# An antibody Fv against the pocket and basic helix of HmoA

The site on HmoA, a heme-degrading monooxygenase from Listeriaceae, poses two chemical problems at once. A pocket between strands and helices is lined largely by hydrophobic side chains, with a few polar groups among them. Beside it, a helix exposes arginines and lysines, which combine positive charge with long aliphatic stems.

Target sequence: MHIETVSIEFETENKEKMLQSVAHHREEMAEFEGFLGYEVWLKEGVRKSTVMNVSRWASKEQFTVWMKQHRDFHRKMKRTGGGGGSELVVTRQTGSYEMI

Starting Fv: VH: QVQLVQSGAEVKKPGSSVKVSCKASGGNFRTFVIHWVRQAPGQGLEWMGEIEGADDTTDYNQRFKGRVTITADESTSTAYMELSSLRSEDTAVYYCAREDLGNDEYAIDIWGQGTLVTVSS VL: DIVMTQTPLSLSVTPGQPASISCRSSQSLIIWFFIWFLHWYLQKPGQSPQLLIYEASNRASGVPDRFSGSGSGTDFTLKISRVEAEDVGVYYCMQDQQFPDTFGQGTKLEIK

Co-folded model of the target and the binder:
Amino acid sequence: MHIETVSIEFETENKEKMLQSVAHHREEMAEFEGFLGYEVWLKEGVRKSTVMNVSRWASKEQFTVWMKQHRDFHRKMKRTGGGGGSELVVTRQTGSYEMI
Amino acid sequence: QVQLVQSGAEVKKPGSSVKVSCKASGGNFRTFVIHWVRQAPGQGLEWMGEIEGADDTTDYNQRFKGRVTITADESTSTAYMELSSLRSEDTAVYYCAREDLGNDEYAIDIWGQGTLVTVSS
Amino acid sequence: DIVMTQTPLSLSVTPGQPASISCRSSQSLIIWFFIWFLHWYLQKPGQSPQLLIYEASNRASGVPDRFSGSGSGTDFTLKISRVEAEDVGVYYCMQDQQFPDTFGQGTKLEIK
Repeated sequence: MHIETVSIEFETENKEKMLQSVAHHREEMAEFEGFLGYEVWLKEGVRKSTVMNVSRWASKEQFTVWMKQHRDFHRKMKRTGGGGGSELVVTRQTGSYEMI
Repeated sequence: QVQLVQSGAEVKKPGSSVKVSCKASGGNFRTFVIHWVRQAPGQGLEWMGEIEGADDTTDYNQRFKGRVTITADESTSTAYMELSSLRSEDTAVYYCAREDLGNDEYAIDIWGQGTLVTVSS
Repeated sequence: DIVMTQTPLSLSVTPGQPASISCRSSQSLIIWFFIWFLHWYLQKPGQSPQLLIYEASNRASGVPDRFSGSGSGTDFTLKISRVEAEDVGVYYCMQDQQFPDTFGQGTKLEIK
């Protein structure tokens, strides 16, 4: 079982917007073959908060296919002038693990 | 190991054209995106355009619209950039660079050695 | 076009000291949590650029762990924990979220 994490640090005042983004991200991944589950851990501070997104996959290969399909989708959007970024100011860290 | 080897330096007169080649060795050219980036003396990097190896789809920086043509030949794993109506301000080192759509590193990760194009009267 | 603004444009660092380079984009470079469209390059004197950091925080293969990247949707930072003589060159941030791809102006790093 393969684990992909992404930790997002954000301004605590933006918590509601961040939780909406997390819900959208979960829904998008849940439709994908090989996706096994998604946990979100919140560390709430006075000024800064962190969400740790923990996604579980049947294999690293299936996560890699998810990544590739989204990059391919983005390349198509890029040519049509579509696609916008989030306005949230965030700091990101990622990790990859194998469950033993 | 993938390498990009470019054609040699050129000296051109204003109003002429230059065609720089970029040959990829190794890897799968069909999964490559070949980018062209130039650097004028003492200046930064300027993206000119790209071509996909699989289907020759191109995208250009509109700053060069009408002057830049990017092509590729899959059978020789070679991309080409042609710049027309040359001016003295087109004097630069021209790089080709590769992004591999089949790779986990999702960025331009391999660069050619650069081709100096000098435009002088 | 997405404008990429680097600060400082040059810095001079004593060997062994840290360095920090900032890059700001005129638009957010994040669409999905796992996919960020900001990359860092180093061009050493007389050489072609080389990839240092892809997607804001991932070190390219062979890049020493004294290099790290972080960022927000529009504000990105490259850090060198201990500058070495071989780190001399010009550092560029680059976005590939929208055409045309654009680079920052570059940050020249020198040794004091």

HC and LC mark residues of the antibody's heavy and light chains, each numbered sequentially, and residues without a chain label belong to the target. At the start, CDR-L1 reaches into the pocket, while acidic residues from both chains meet R71, R75, K78 and R79. All structures and outcomes here are predictions from a model, and none has been verified by measurement. Each design is compared with the template, the best design so far.

## The pocket and its CDR-L3 flank

The first substitution is LC F33D, in CDR-L1. The phenylalanine lies against V6, I8, S21, V22, H25 and N53. Predicted binding is essentially unchanged, and the template stays. The aspartate keeps a backbone hydrogen bond to R92 and forms a hydrogen bond with H70, while LC W32 moves from H70, F73 and H74 to S21. This rearrangement may compensate for the missing ring.

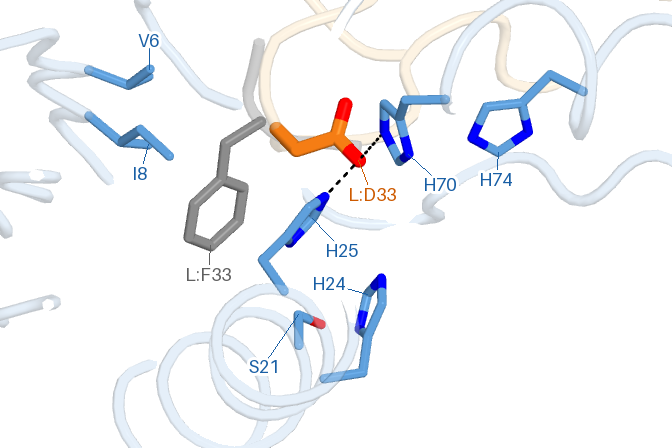
LC F33D, with the old side chain in gray, the new one in orange, and target residues including S21, H25 and H70 in blue. The close-ups each come from a single predicted structure, whose polar contacts are dashed; a bond that most other predictions lack is treated as absent in the text.

LC F99Q replaces a CDR-L3 ring that rests on K78 and R79. The calculation strongly disfavors it. The model cannot place this antibody reliably, so there are no new contacts to read. The ring plausibly gives the stems of these basic residues a nonpolar surface that glutamine cannot supply.

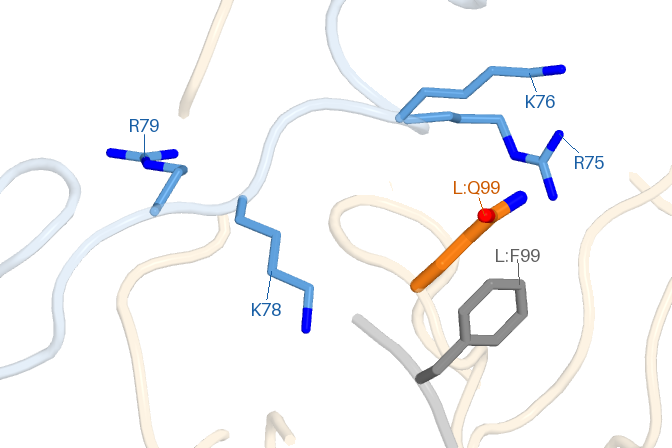
LC F99Q beside target R75, K78 and R79.

LC F34W enlarges a CDR-L1 ring surrounded by E4, T5, V6, H25, M29, F63, W66 and M67. The substitution is predicted to boost binding, and this design becomes the template. The indole retains most of those neighbors, reaches Y38 and hydrogen bonds to the T5 backbone, while the LC F33 backbone gains a bond to H25. Tryptophan probably fills the space more fully, and its ring NH offers a donor that phenylalanine lacks.

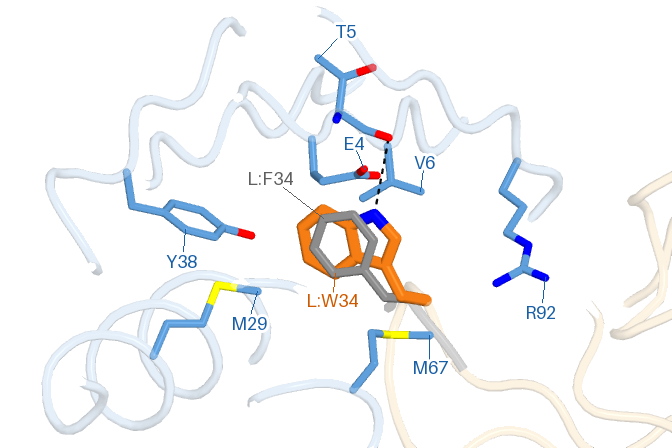
LC F34W among target T5, V6, M29, Y38 and M67.

On this template, LC F33Q puts an amide in place of the ring contacting V6, I8, M18, S21, V22, H25 and N53. The design is predicted to bind much more weakly. Glutamine touches I8 and H25 and hydrogen bonds to S21 and N53, but leaves V6, M18 and V22, and LC W34 loses its bond to T5. Since aspartate is tolerated in the starting design, polarity alone is an incomplete explanation. The loop may depend more on this ring once tryptophan sits next to it.

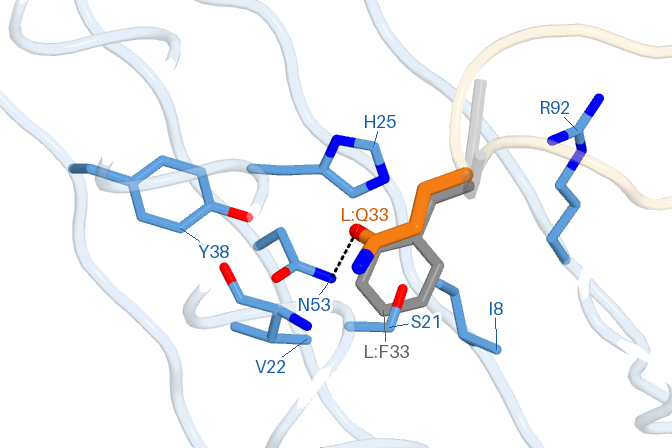
LC F33Q with target I8, S21, H25 and N53.

## The basic helix and the periphery

LC F37H alters a framework residue that leans on H74. It underperforms in silico. The histidine finds no lasting partner on the target, and H74 exchanges its hydrogen bond with the LC Q97 backbone for one with LC W32. The larger, less polar phenyl ring seems to support H74 better.

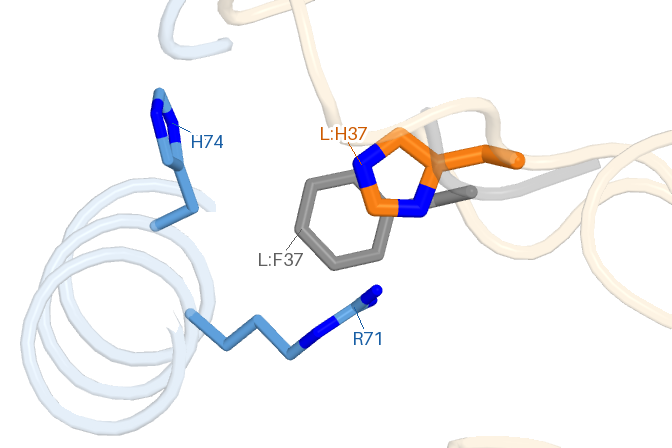
LC F37H near target R71 and H74.

In CDR-H1, HC V33H replaces a valine that only grazes R75. The substitution is predicted to diminish binding. Histidine lies against R75 and hydrogen bonds to it, but the salt bridge from HC E52 to R75 disappears. The new contact apparently does not repay the loss of the charge pair.

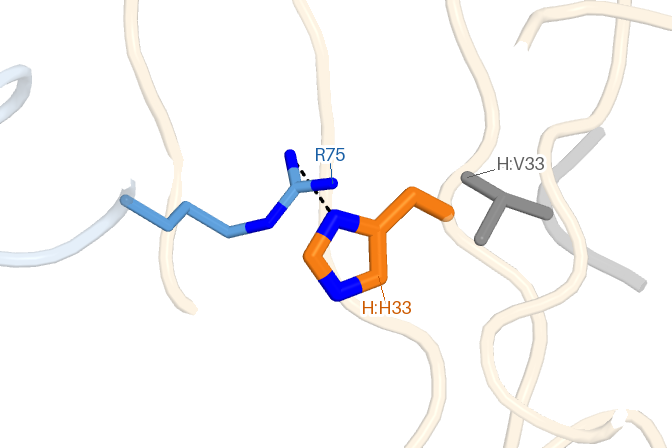
HC V33H next to target R75.

HC D59K reverses the charge of a CDR-H2 residue that sits against R79 in a salt bridge. Weaker binding is predicted. Lysine reaches the R79 backbone with a hydrogen bond, but the salt bridge is gone, and a positive charge beside arginine probably adds a penalty.

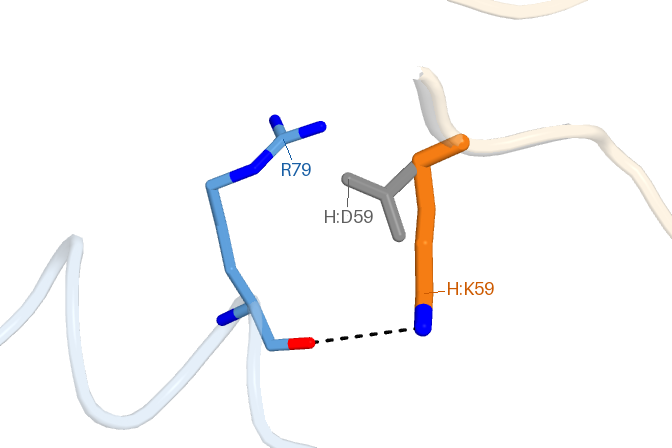
HC D59K and target R79, with the old binder laid onto the new pose.

LC S57A removes a CDR-L2 hydroxyl that hydrogen bonds to R92. The calculation is about indifferent, so the template keeps serine. Alanine has no persistent target contact, while LC Q97 picks up contact with G83 and a bond to its backbone. Either the serine's bond is worth little or these gains offset it.

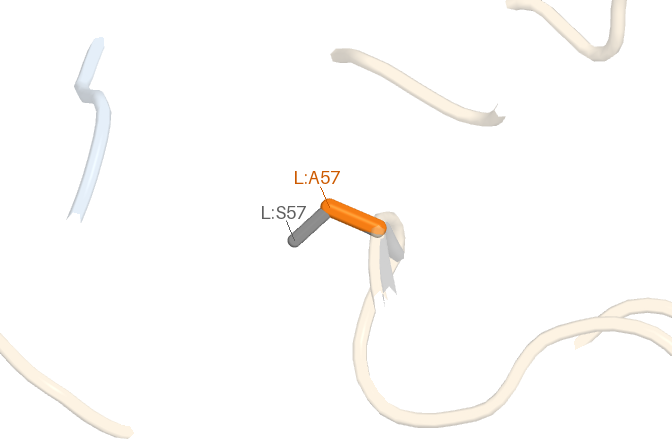
LC S57A, with the old binder laid onto the new pose and no target residue close enough to draw.

LC Q97K changes a CDR-L3 residue whose backbone hydrogen bonds to H74. This design is predicted to bind more tightly and becomes the template. Lysine preserves that bond and adds one to the backbone of G84. Its long side chain and terminal amine likely suit the accessible carbonyls of this glycine-rich loop.

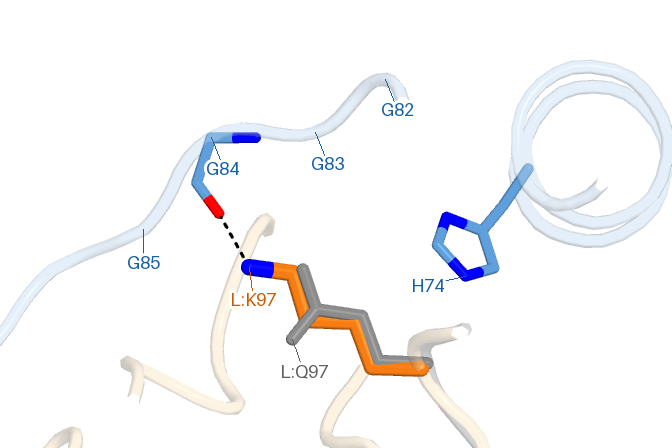
LC Q97K with target H74, G83, G84 and G85.

The next design pairs HC E52L with LC F99V. The CDR-H2 glutamate forms salt bridges with R75 and R79, and the phenylalanine covers K78 and R79. The pair underperforms badly in silico. Neither new residue stays in touch with the target, HC D59 loses R79, and HC L101 loses R75. Gains elsewhere, including a salt bridge from HC D104 to K60, do not compensate. The hold on the helix appears to loosen, though the cost cannot be divided between the substitutions.

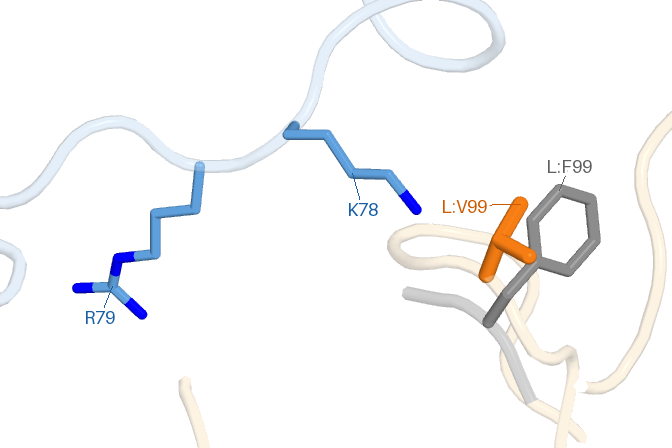
LC F99V beside target K78 and R79.

## CDR-L1 and the pocket rim

LC W32G and LC W34F are made together. The first tryptophan lies along H24, H25, E28, W66 and H70, and the second fills the space around V6, Y38 and M67. A large drop in binding is predicted. Glycine makes no stable contact, and phenylalanine stays in the pocket without reaching E4, T5 or Y38. LC I35 also loses M67, and LC F37 loses H74. Reduced aromatic surface is a likely cause, but the glycine's share is not isolated.

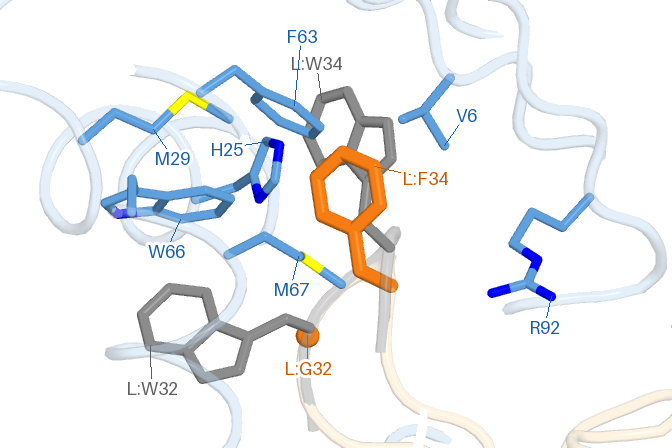
LC W32G and LC W34F with target V6, H25, M29, W66 and M67.

LC S28T and LC I35V are both conservative substitutions. The serine hydrogen bonds to the S86 backbone, and the isoleucine touches M67, H70 and R71. The design is heavily disfavored by the calculation. Threonine keeps the bond, whereas valine reaches only M67, and LC W32 parts from W66. The contacts point toward the shortened side chain, although neither substitution is tested alone.

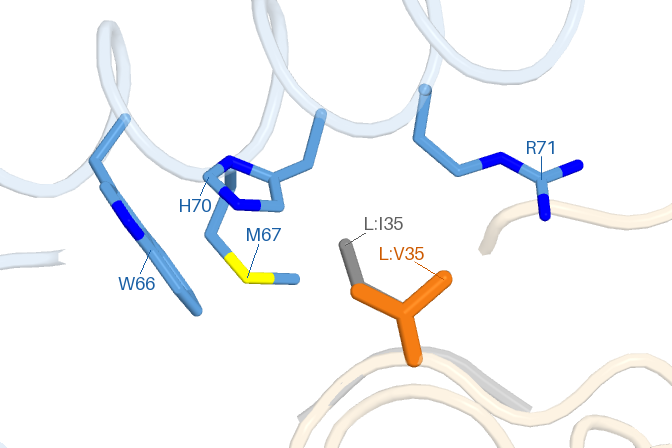
LC I35V against target W66, M67, H70 and R71.

HC E105F comes with LC W36N. The CDR-H3 glutamate has no regular target partner, and the framework tryptophan rests on R92. The design outperforms the template in silico, and both substitutions are carried forward. The phenylalanine merely brushes R71, as the asparagine does R92. Elsewhere, HC V33 and HC Y106 settle against R75, and LC W32 gains F73 while leaving H24 and H25. The new side chains' own contacts do not explain the result. The benefit may be indirect, and it belongs to the pair.

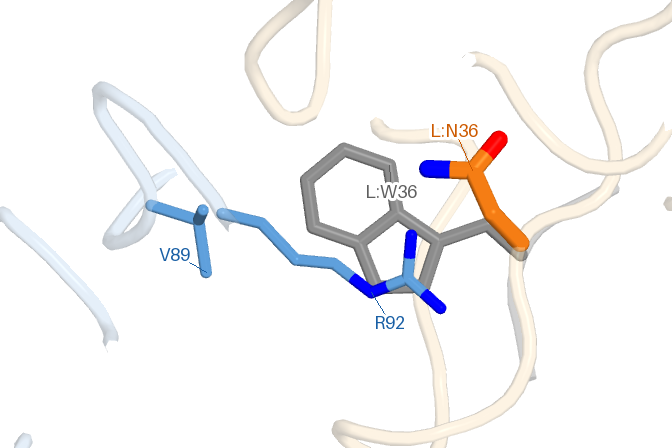
LC W36N near target V89 and R92.

LC W34F is now made alone. In this template the indole hydrogen bonds to the T5 backbone, and its neighbors include Y38, N53 and S55. The substitution is predicted to diminish binding sharply. Phenylalanine retains the hydrophobic wall of V6, M29, F63, W66 and M67, but loses T5, Y38, N53, S55 and a backbone bond to R92. This supports the inference that the indole's reach and its donor suit the pocket.

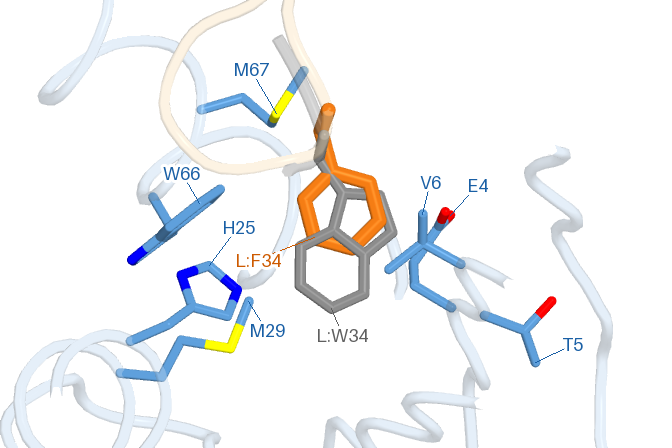
LC W34F among target T5, V6, H25, M29 and W66.

HC E50D and LC I31S shorten a side chain on each chain. The CDR-H2 glutamate pairs with R75, and the isoleucine lightly skims H25, H74 and G83 through G85. Much weaker binding is predicted. Aspartate keeps the salt bridge, serine has no sustained contact, and the antibody shifts on the target. HC D59 gains a salt bridge to R75, but HC T57 leaves R79, and HC L101 and HC D104 lose backbone bonds to K68 and R71, respectively. Either substitution could disturb how the antibody is seated.

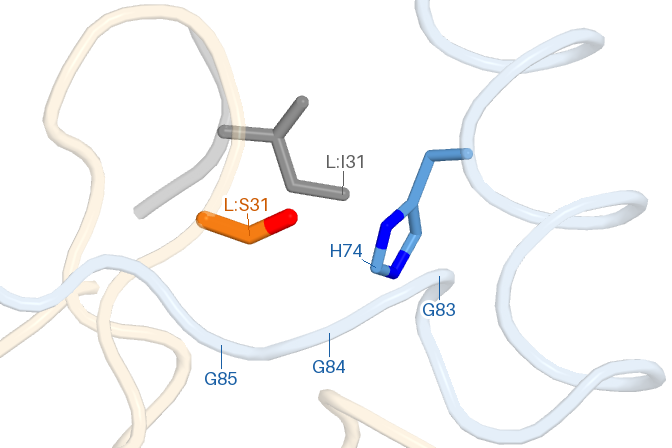
LC I31S with target H74, G83, G84 and G85.

## The pocket interior

LC F33S removes the ring that spans V6, I8, M18, S21, V22, H25 and N53. This design underperforms by a wide margin in silico. Serine holds no target contact, LC W32 moves from W66 and F73 toward H25, and LC I30 loses V89. With LC W34 present, vacating this space seems to unsettle the surrounding loop.

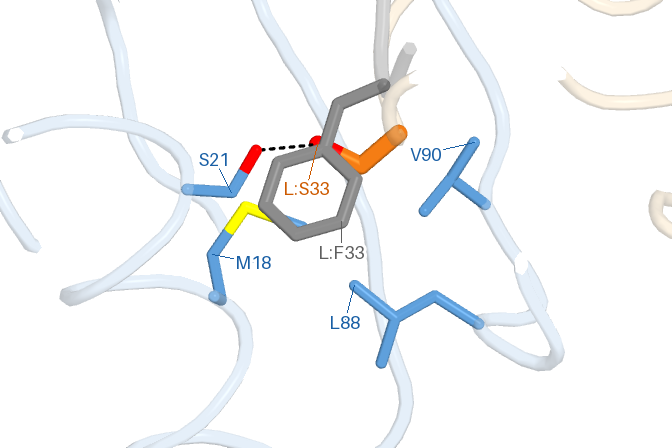
LC F33S near target M18, S21, L88 and V90, with the old binder laid onto the new pose.

LC F33R and LC W34I replace both pocket aromatics, one facing I8, M18 and V22, the other M29, Y38 and F63. The calculation strongly disfavors the combination. No trustworthy arrangement of the complex emerges, so any explanation rests on chemistry alone. Arginine would bring charge into a largely nonpolar space, and isoleucine lacks the indole's size and donor.

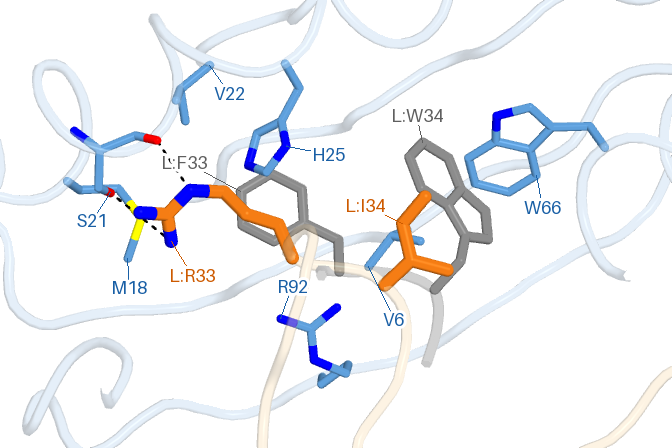
LC F33R and LC W34I with target V6, M18, V22, H25 and W66.

LC F33Y adds a hydroxyl to the ring lodged among V6, I8, M18, S21, V22, H25 and N53. The design is predicted to bind far more weakly. Tyrosine keeps I8, M18 and S21 and touches V90, but gives up V6, V22, H25 and N53. Along the loop, LC S28 loses S86, LC I30 loses V89, and LC W32 loses W66. The hydroxyl probably cannot be accommodated where the phenyl ring sits, displacing the ring and its neighbors.

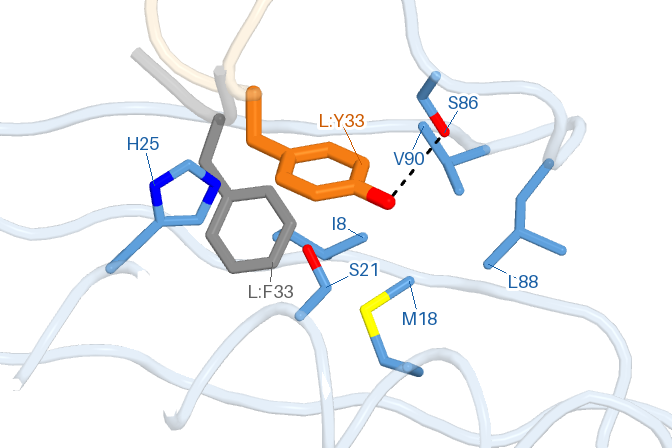
LC F33Y among target I8, M18, S21, H25 and V90.

## The whole interface

The best design carries LC F34W, LC W36N, LC Q97K and HC E105F. It is predicted to bind far more tightly than the start, and its interface is modelled with confidence.

Final Fv: VH: QVQLVQSGAEVKKPGSSVKVSCKASGGNFRTFVIHWVRQAPGQGLEWMGEIEGADDTTDYNQRFKGRVTITADESTSTAYMELSSLRSEDTAVYYCAREDLGNDFYAIDIWGQGTLVTVSS VL: DIVMTQTPLSLSVTPGQPASISCRSSQSLIIWFWINFLHWYLQKPGQSPQLLIYEASNRASGVPDRFSGSGSGTDFTLKISRVEAEDVGVYYCMQDKQFPDTFGQGTKLEIK

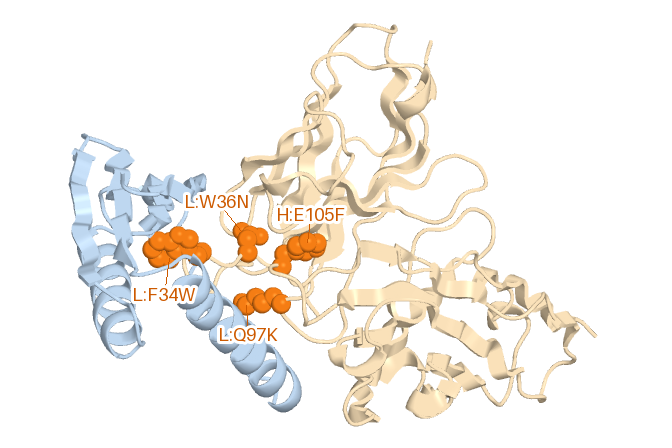
The final complex, with the target in pale blue, the binder in pale orange, and side chains that differ from the start as orange spheres.

In the pocket, the predictions favor a specific aromatic pair. Tryptophan at LC 34 fills the space toward Y38 and bonds to the T5 backbone. Alongside that tryptophan, LC 33 needs phenylalanine, with glutamine, serine and even tyrosine strongly disfavored. Aspartate is neutral there, but is tested only beside LC F34. At the rim, phenylalanine is preferred to histidine at LC 37, and paired substitutions suggest, less directly, keeping the bulk of LC I31, LC W32 and LC I35.

Along the basic helix, the predictions favor acidic partners together with nonpolar cover: HC E50, HC E52 and HC D59 around R75 and R79, and LC F99 over K78 and R79. Of these, HC D59 and LC F99 are supported by single substitutions. Lysine is favored at LC 97, where it reaches the loop backbone, while LC S57 appears dispensable and LC W36N with HC E105F is favored as a pair. The changes to avoid are shrinking the pocket tryptophan, adding polarity to the phenylalanine beside it, placing positive charge against R79, and gaining a hydrogen bond to R75 at the expense of a salt bridge.